Nanobody variants against Caulobacter UPF0260 protein CCNA_03385

The nanobody covered a surface of UPF0260 protein CCNA_03385, from Caulobacter vibrioides, formed mostly by loops and helices toward the C terminus, where exposed hydrophobic side chains lay among aspartates and arginines. Every structure and binding outcome here was computed, and none came from experiment.

Target sequence: MTPRKPFWQTKTLAEMTVPEWESLCDGCGLCCLVRFEDEDTGEIIPTRVHCQLFDERLCRCKDYPNRKKTVPDCIKLTPYNIEDLEWMPPSCAYRRLHEGKDLPLWHPLVTGDPESTHKAGVSIRNQTVSELSFKDAEDAMDFVATDLMRDRGDDLYEPEEG

Starting nanobody: ELQLVESGGGLVQAGGSLTVSCAASGDTSSILLMGWSRQAPGKERELVAEISRRGRIAYADTVKGRFTISRDNAKNTLYLQMNSLKPEDTAMYYCAALESTPDGFYTHWGQGTQVTVSG

Modelled complex:
Amino acid sequence: MTPRKPFWQTKTLAEMTVPEWESLCDGCGLCCLVRFEDEDTGEIIPTRVHCQLFDERLCRCKDYPNRKKTVPDCIKLTPYNIEDLEWMPPSCAYRRLHEGKDLPLWHPLVTGDPESTHKAGVSIRNQTVSELSFKDAEDAMDFVATDLMRDRGDDLYEPEEG
Amino acid sequence: ELQLVESGGGLVQAGGSLTVSCAASGDTSSILLMGWSRQAPGKERELVAEISRRGRIAYADTVKGRFTISRDNAKNTLYLQMNSLKPEDTAMYYCAALESTPDGFYTHWGQGTQVTVSG
């Protein structure tokens, strides 16, 4: 009996139900990093500084319903705006599926382990400091963290027993 | 080749103090940022503190007020002074340096120094 293919291999992003769409988020937290544009190259440079609403221990937003009141630049991801978001990490499931790639081997939907993104070292959990830590917001630009945004989408996943 | 070597770890009683050091050798001219991370057995590595080339400092919330990061540029040495130590501070402490090169940004890691806080 051939196993059924999972929904992310058989559906386009626009065909997914809301639960299917929401389950694609790997929980990496990278979209919540403060970023700046290099004036000379136009490159978007991420920092190790997270937005004030991000909980660095839980690796998620503290106040999702009211986030735009506090963080006006926060963007709701849809099937129709993915390609406009150059700052999206290359490993993000939404971006990878939009580009015709499969989910990373460490993705929780692939592993069955809700912690696998963190165990693979892909998430920003416990790796960041709040933008509220800085009296001068421009000081956040010192804390460059491009290593957090490396394309980990093709990494092998070799979990210890468990 | 940039190399980072940590030292100064050891066993200390809860409430005590300890300073760990990280000596940087080789070409340090491209370092933008240096810092400390730690990893306890069975846990993820976590950021502890960072200091930038300009001297700006960031601390993880769990160590604010207890830990102080500093550096001696003449010696190319980074320090972490840890006060009011708790058993949950027990971990391997790693020095890291972010380098900016023409090929991109690279993070270098030391091998770590063990800090054990007995309660």

Numbering is sequential along each chain, without antibody conventions. Initially, CDR2 gathered around target Asp139, Asp142 and Phe143, CDR3 rested on Val144 and Thr146, and the framework ran along Arg125 to Thr128. Each mutant was compared with its parent, the best design up to that point.

1. Leu33 to Ile, in CDR1, lowered predicted affinity. Both side chains touched target Phe143, but their neighbors adjusted: binder Ser52 gained contact with that ring, Ala58 lost it, and Leu47 traded target Arg48 and Gln127 for Val129. Branching nearer the backbone may have disturbed the local fit.

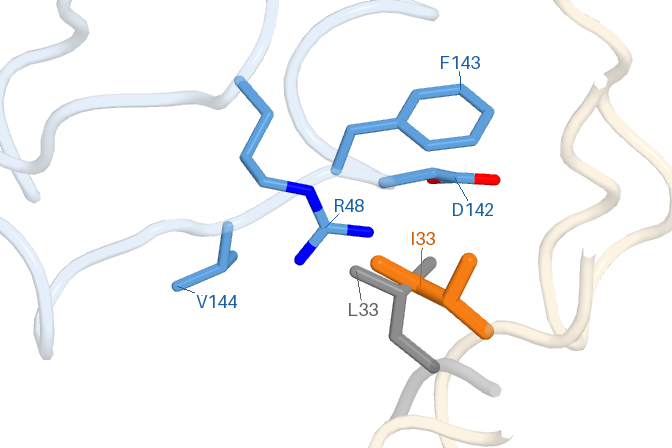
Leu33 to Ile, with the old side chain gray, the new one orange, and target Arg48, Asp142, Phe143 and Val144 blue. Each close-up shows one of several predicted models, with close polar atoms joined by dashes; the text goes by what most predictions agree on, which may be fewer bonds.

2. Combining Thr28 to Ile, Leu33 to Ile, Arg56 to His and Phe105 to Leu was predicted to weaken binding greatly. In CDR2, His56 offered hydrogen bonds in place of a salt bridge to target Asp139, which also lost its bridge to binder Arg54. In CDR3, the smaller Leu105 no longer reached target Thr146. Residue 28 stayed outside the interface. Lost charge pairing and packing may both have contributed.

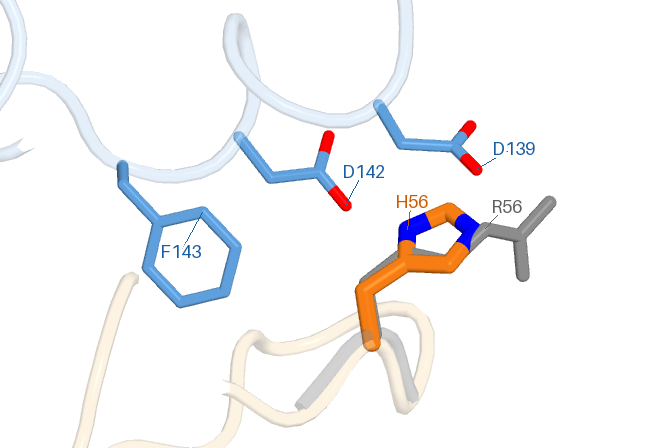
Arg56 to His beside target Asp139, Asp142 and Phe143.

3. The mutant with Ser52 to Asn, Arg54 to Lys, Ile57 to Tyr and Thr107 to His was expected to be a far weaker binder. It could not be placed reliably on the target, so its contacts were unknown. The parent's Ser52 and Arg54 had both engaged target Asp142, and disrupting that arrangement was one possible cause.

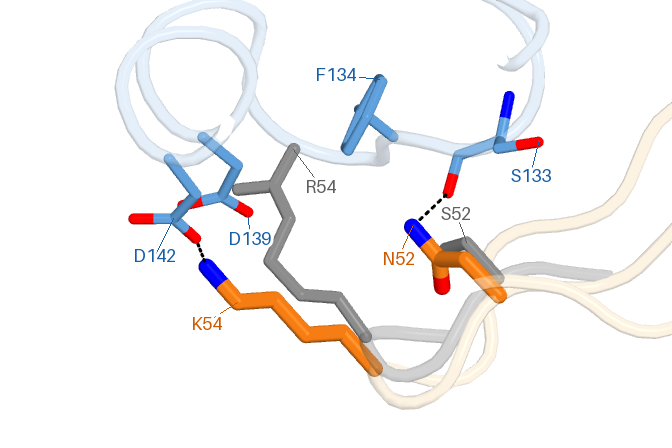
Arg54 to Lys and Ser52 to Asn, with the parent superimposed on the new pose, near target Ser133, Phe134, Asp139 and Asp142.

4. Leu33 to Ile, Arg56 to Lys, Ser100 to Lys and Phe105 to Tyr together improved predicted binding, and this mutant became the parent. Lys56 preserved the salt bridge to target Asp139, Tyr105 kept a ring against Val144 and Thr146, and Ile33 now reached Val144 as well as Phe143. Lys100 had no settled partner, though its charge may have suited the acidic surface. No single mutation could be credited.

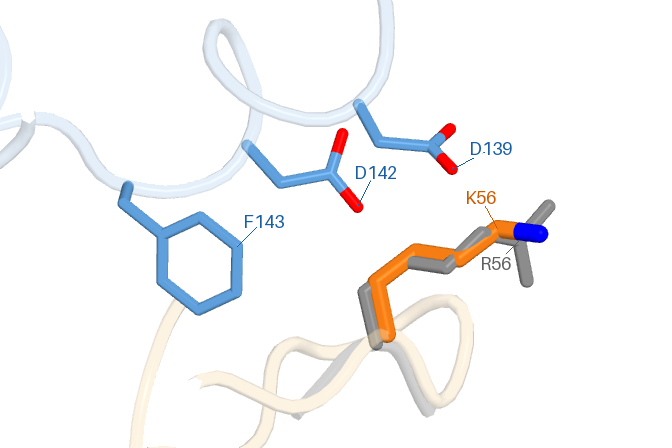
Arg56 to Lys with target Asp139, Asp142 and Phe143.

5. With Ile57 to Leu and Ala58 to Leu in CDR2, predicted affinity was slightly higher, and both were carried forward. Residue 57 still only grazed the target. Leu58 met target Val129 and Phe143, as alanine had, perhaps filling that hydrophobic space more fully. Farther away, binder Lys100 gained a salt bridge to target Asp38, and Tyr105 reached Ile45.

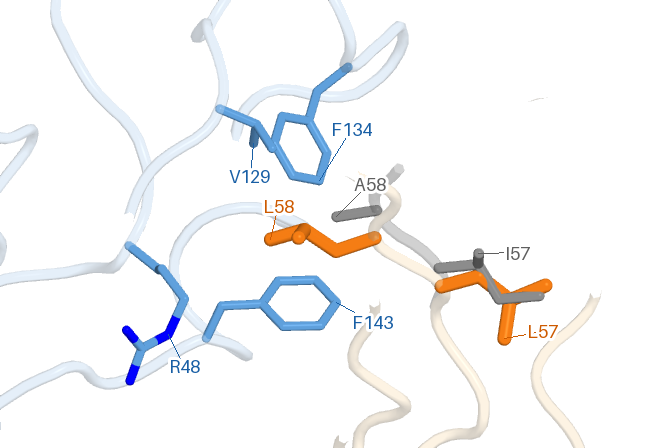
Ala58 to Leu and Ile57 to Leu near target Arg48, Val129, Phe134 and Phe143.

6. The set of Thr28 to Ile, Leu57 to Thr, Leu58 to Ala and Tyr105 to Phe was computed to be unfavorable. Residues 28 and 57 remained peripheral, Ala58 offered less surface to the same partners, and Phe105 lost target Ile45. The hydrogen bond between framework Arg45 and target Gln127 also disappeared. New contacts elsewhere apparently did not compensate.

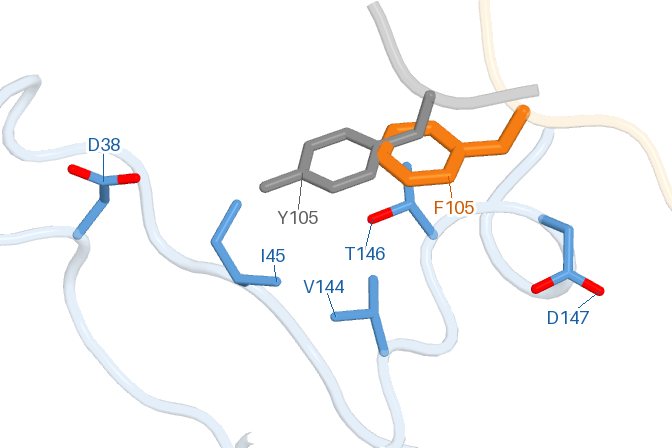
Tyr105 to Phe among target Asp38, Ile45, Val144, Thr146 and Asp147.

7. Lys100 to Pro with Tyr105 to Phe left predicted binding essentially unchanged, so the parent stayed. Proline gave up the salt bridge to target Asp38, while Phe105 retained the hydrophobic contacts and added a backbone hydrogen bond to target Arg150. Neither the bridge nor the tyrosine hydroxyl seemed essential, although opposing effects could have cancelled.

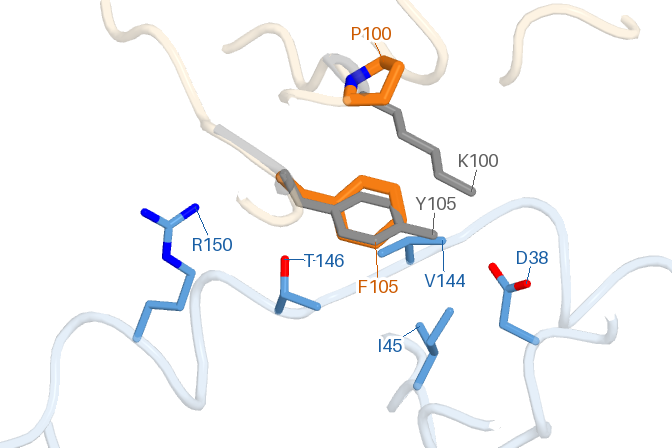
Tyr105 to Phe and Lys100 to Pro with target Asp38, Ile45, Val144, Thr146 and Arg150.

8. Leu58 to His and Lys100 to Arg sharply reduced predicted binding and left the nanobody's position uncertain. Since residue 100 had accepted proline and arginine conserved its charge, suspicion fell on His58, a polar ring where leucine had lain against target Val129 and Phe143. That mutation was not tested alone.

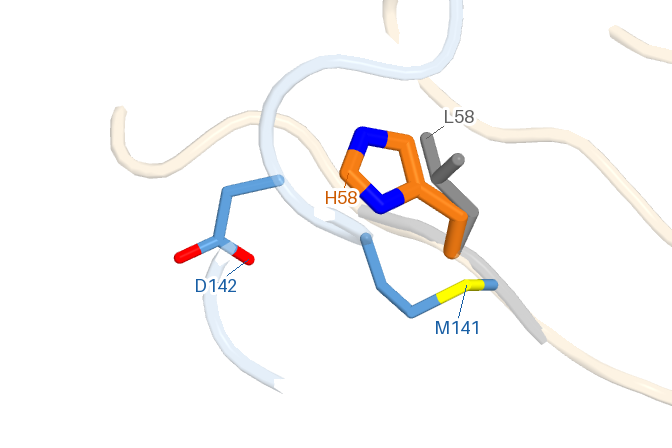
Leu58 to His, with the parent overlaid on the new pose, near target Met141 and Asp142.

9. Leu57 to Phe was computed to be about neutral and was not kept. Leucine had brushed target Phe134 and Phe143, and the new ring brushed only Phe143. Extra hydrophobic bulk probably counted for little at the rim of the interface.

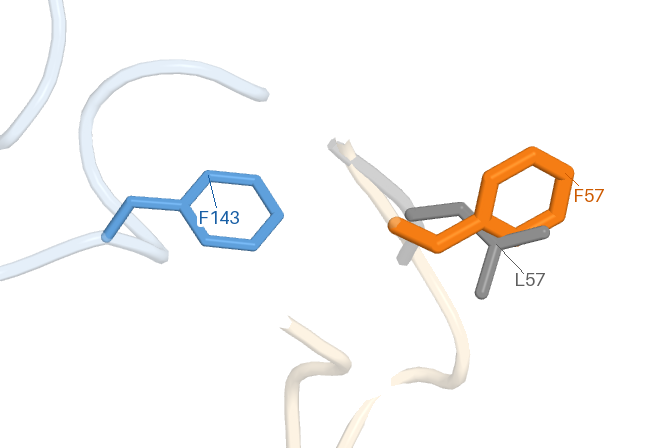
Leu57 to Phe beside target Phe143.

10. After Tyr59 to Val and Leu98 to Phe, predicted affinity was much the same, and the parent was retained. Residue 59 still skimmed target Val129, while Phe98 in CDR3 kept Val144 and added Asp147. The framework gained hydrogen bonds to the target's C terminus, but losses elsewhere, including binder Ile33 against target Val144, may have offset the gains.

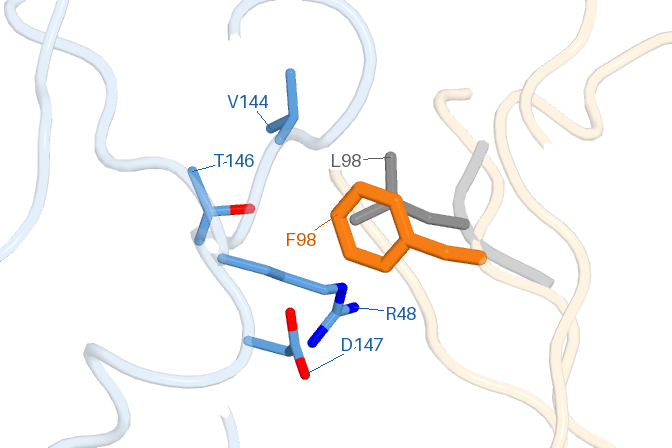
Leu98 to Phe with target Arg48, Val144, Thr146 and Asp147.

11. Ser30 to Asn made no appreciable difference to predicted binding and was set aside. Neither side chain at this CDR1 position made lasting contact with the target, which plausibly explained the indifference.

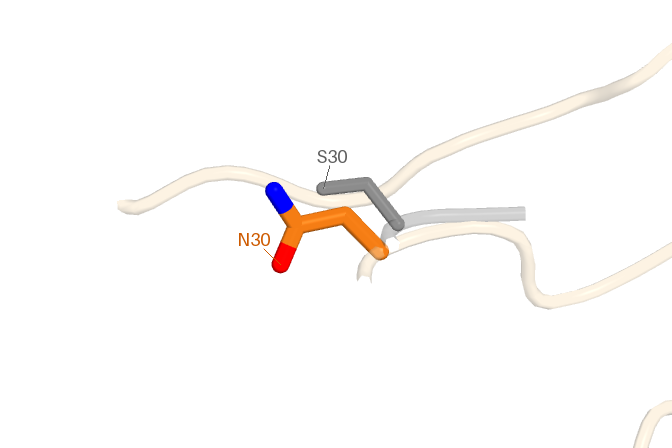
Ser30 to Asn, with no target residue near enough to draw.

12. Ile33 to Trp with Leu58 to Tyr gave a far lower predicted affinity. No dependable arrangement of the complex emerged. In the parent, both aliphatic side chains touched target Phe143, so large rings may have crowded it, though either mutation could have been responsible.

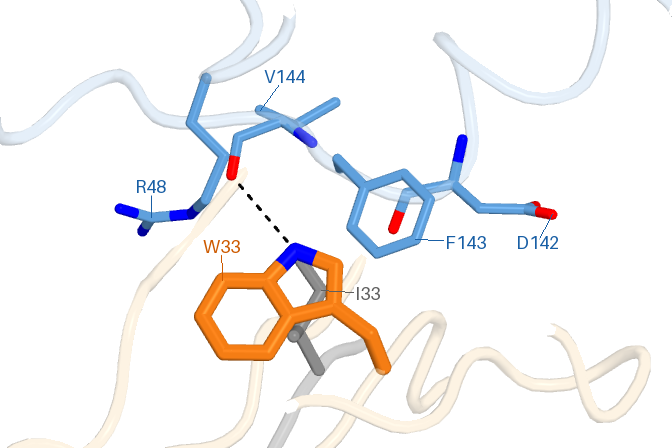
Ile33 to Trp near target Arg48, Asp142, Phe143 and Val144.

13. The Arg54 to His mutant was expected to bind about as well as the parent, which it did not replace. Salt bridges to target Asp139 and Asp142 gave way to a hydrogen bond and close contact with Asp142, while the framework picked up the target's C terminus. A polar partner for the aspartate may have sufficed here.

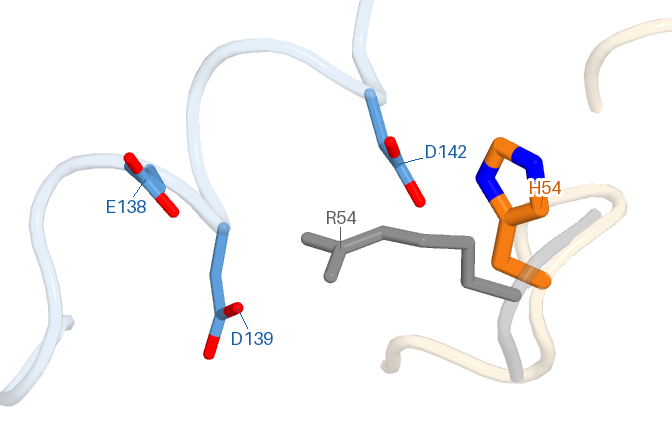
Arg54 to His beside target Glu138, Asp139 and Asp142.

14. Thr107 to Arg, in CDR3, was predicted to strengthen binding slightly and was kept. Threonine had scarcely reached target Asp147, whereas the longer arginine lay against it, formed a salt bridge and donated a hydrogen bond to the backbone of target Val144. Repulsion from nearby target Arg48 may have limited the benefit.

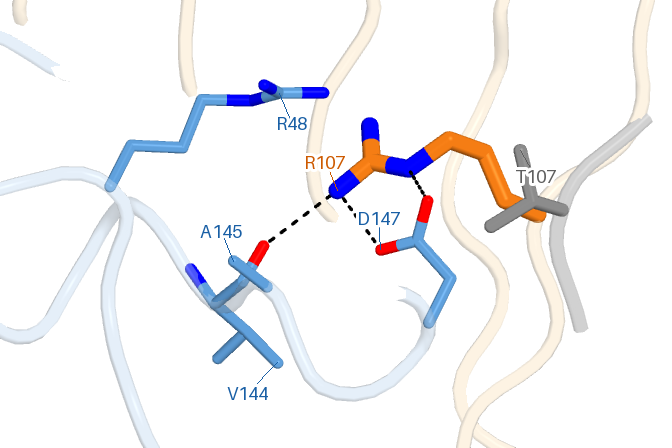
Thr107 to Arg with target Arg48, Val144, Ala145 and Asp147.

Mutant 14 was the best design overall, with far higher predicted affinity than the start. It carried Leu33 to Ile, Arg56 to Lys, Ile57 to Leu, Ala58 to Leu, Ser100 to Lys, Phe105 to Tyr and Thr107 to Arg.

Final nanobody: ELQLVESGGGLVQAGGSLTVSCAASGDTSSILIMGWSRQAPGKERELVAEISRRGKLLYADTVKGRFTISRDNAKNTLYLQMNSLKPEDTAMYYCAALEKTPDGYYRHWGQGTQVTVSG

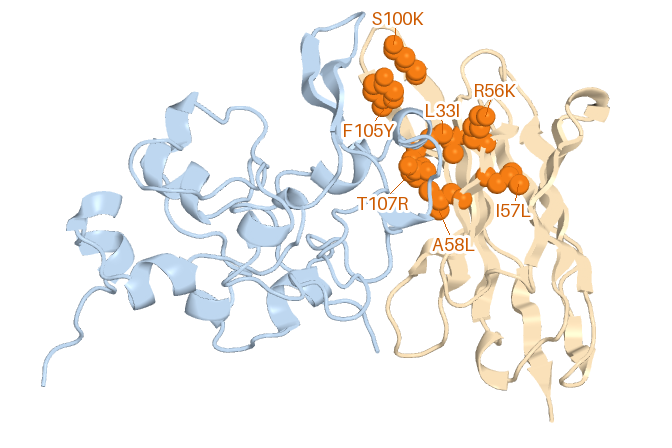
The final complex, with the target pale blue, the binder pale orange and side chains differing from the start as orange spheres.

The predictions favored a hydrophobic center over target Phe143 and Val144, with aliphatic side chains at binder positions 33 and 58, leucine or phenylalanine at 98, and an aromatic ring at 105. Isoleucine at 33 survived in combination but was computed to be unfavorable alone. Around this center, they favored partners for the target's aspartates: lysine or arginine at 56 for Asp139, serine at 52 and arginine or histidine at 54 for Asp142, and arginine at 107 for Asp147. Binder Glu44, Leu47 and Glu50 also supported the modelled interface but were never varied, while substitutions at 30, 57 and 59 offered little evident gain.

The changes to avoid, all inferred from combined mutations, were large or polar rings at 33 and 58, loss of charge at 56 together with loss of the ring at 105, and reshaping 52 and 54 at once.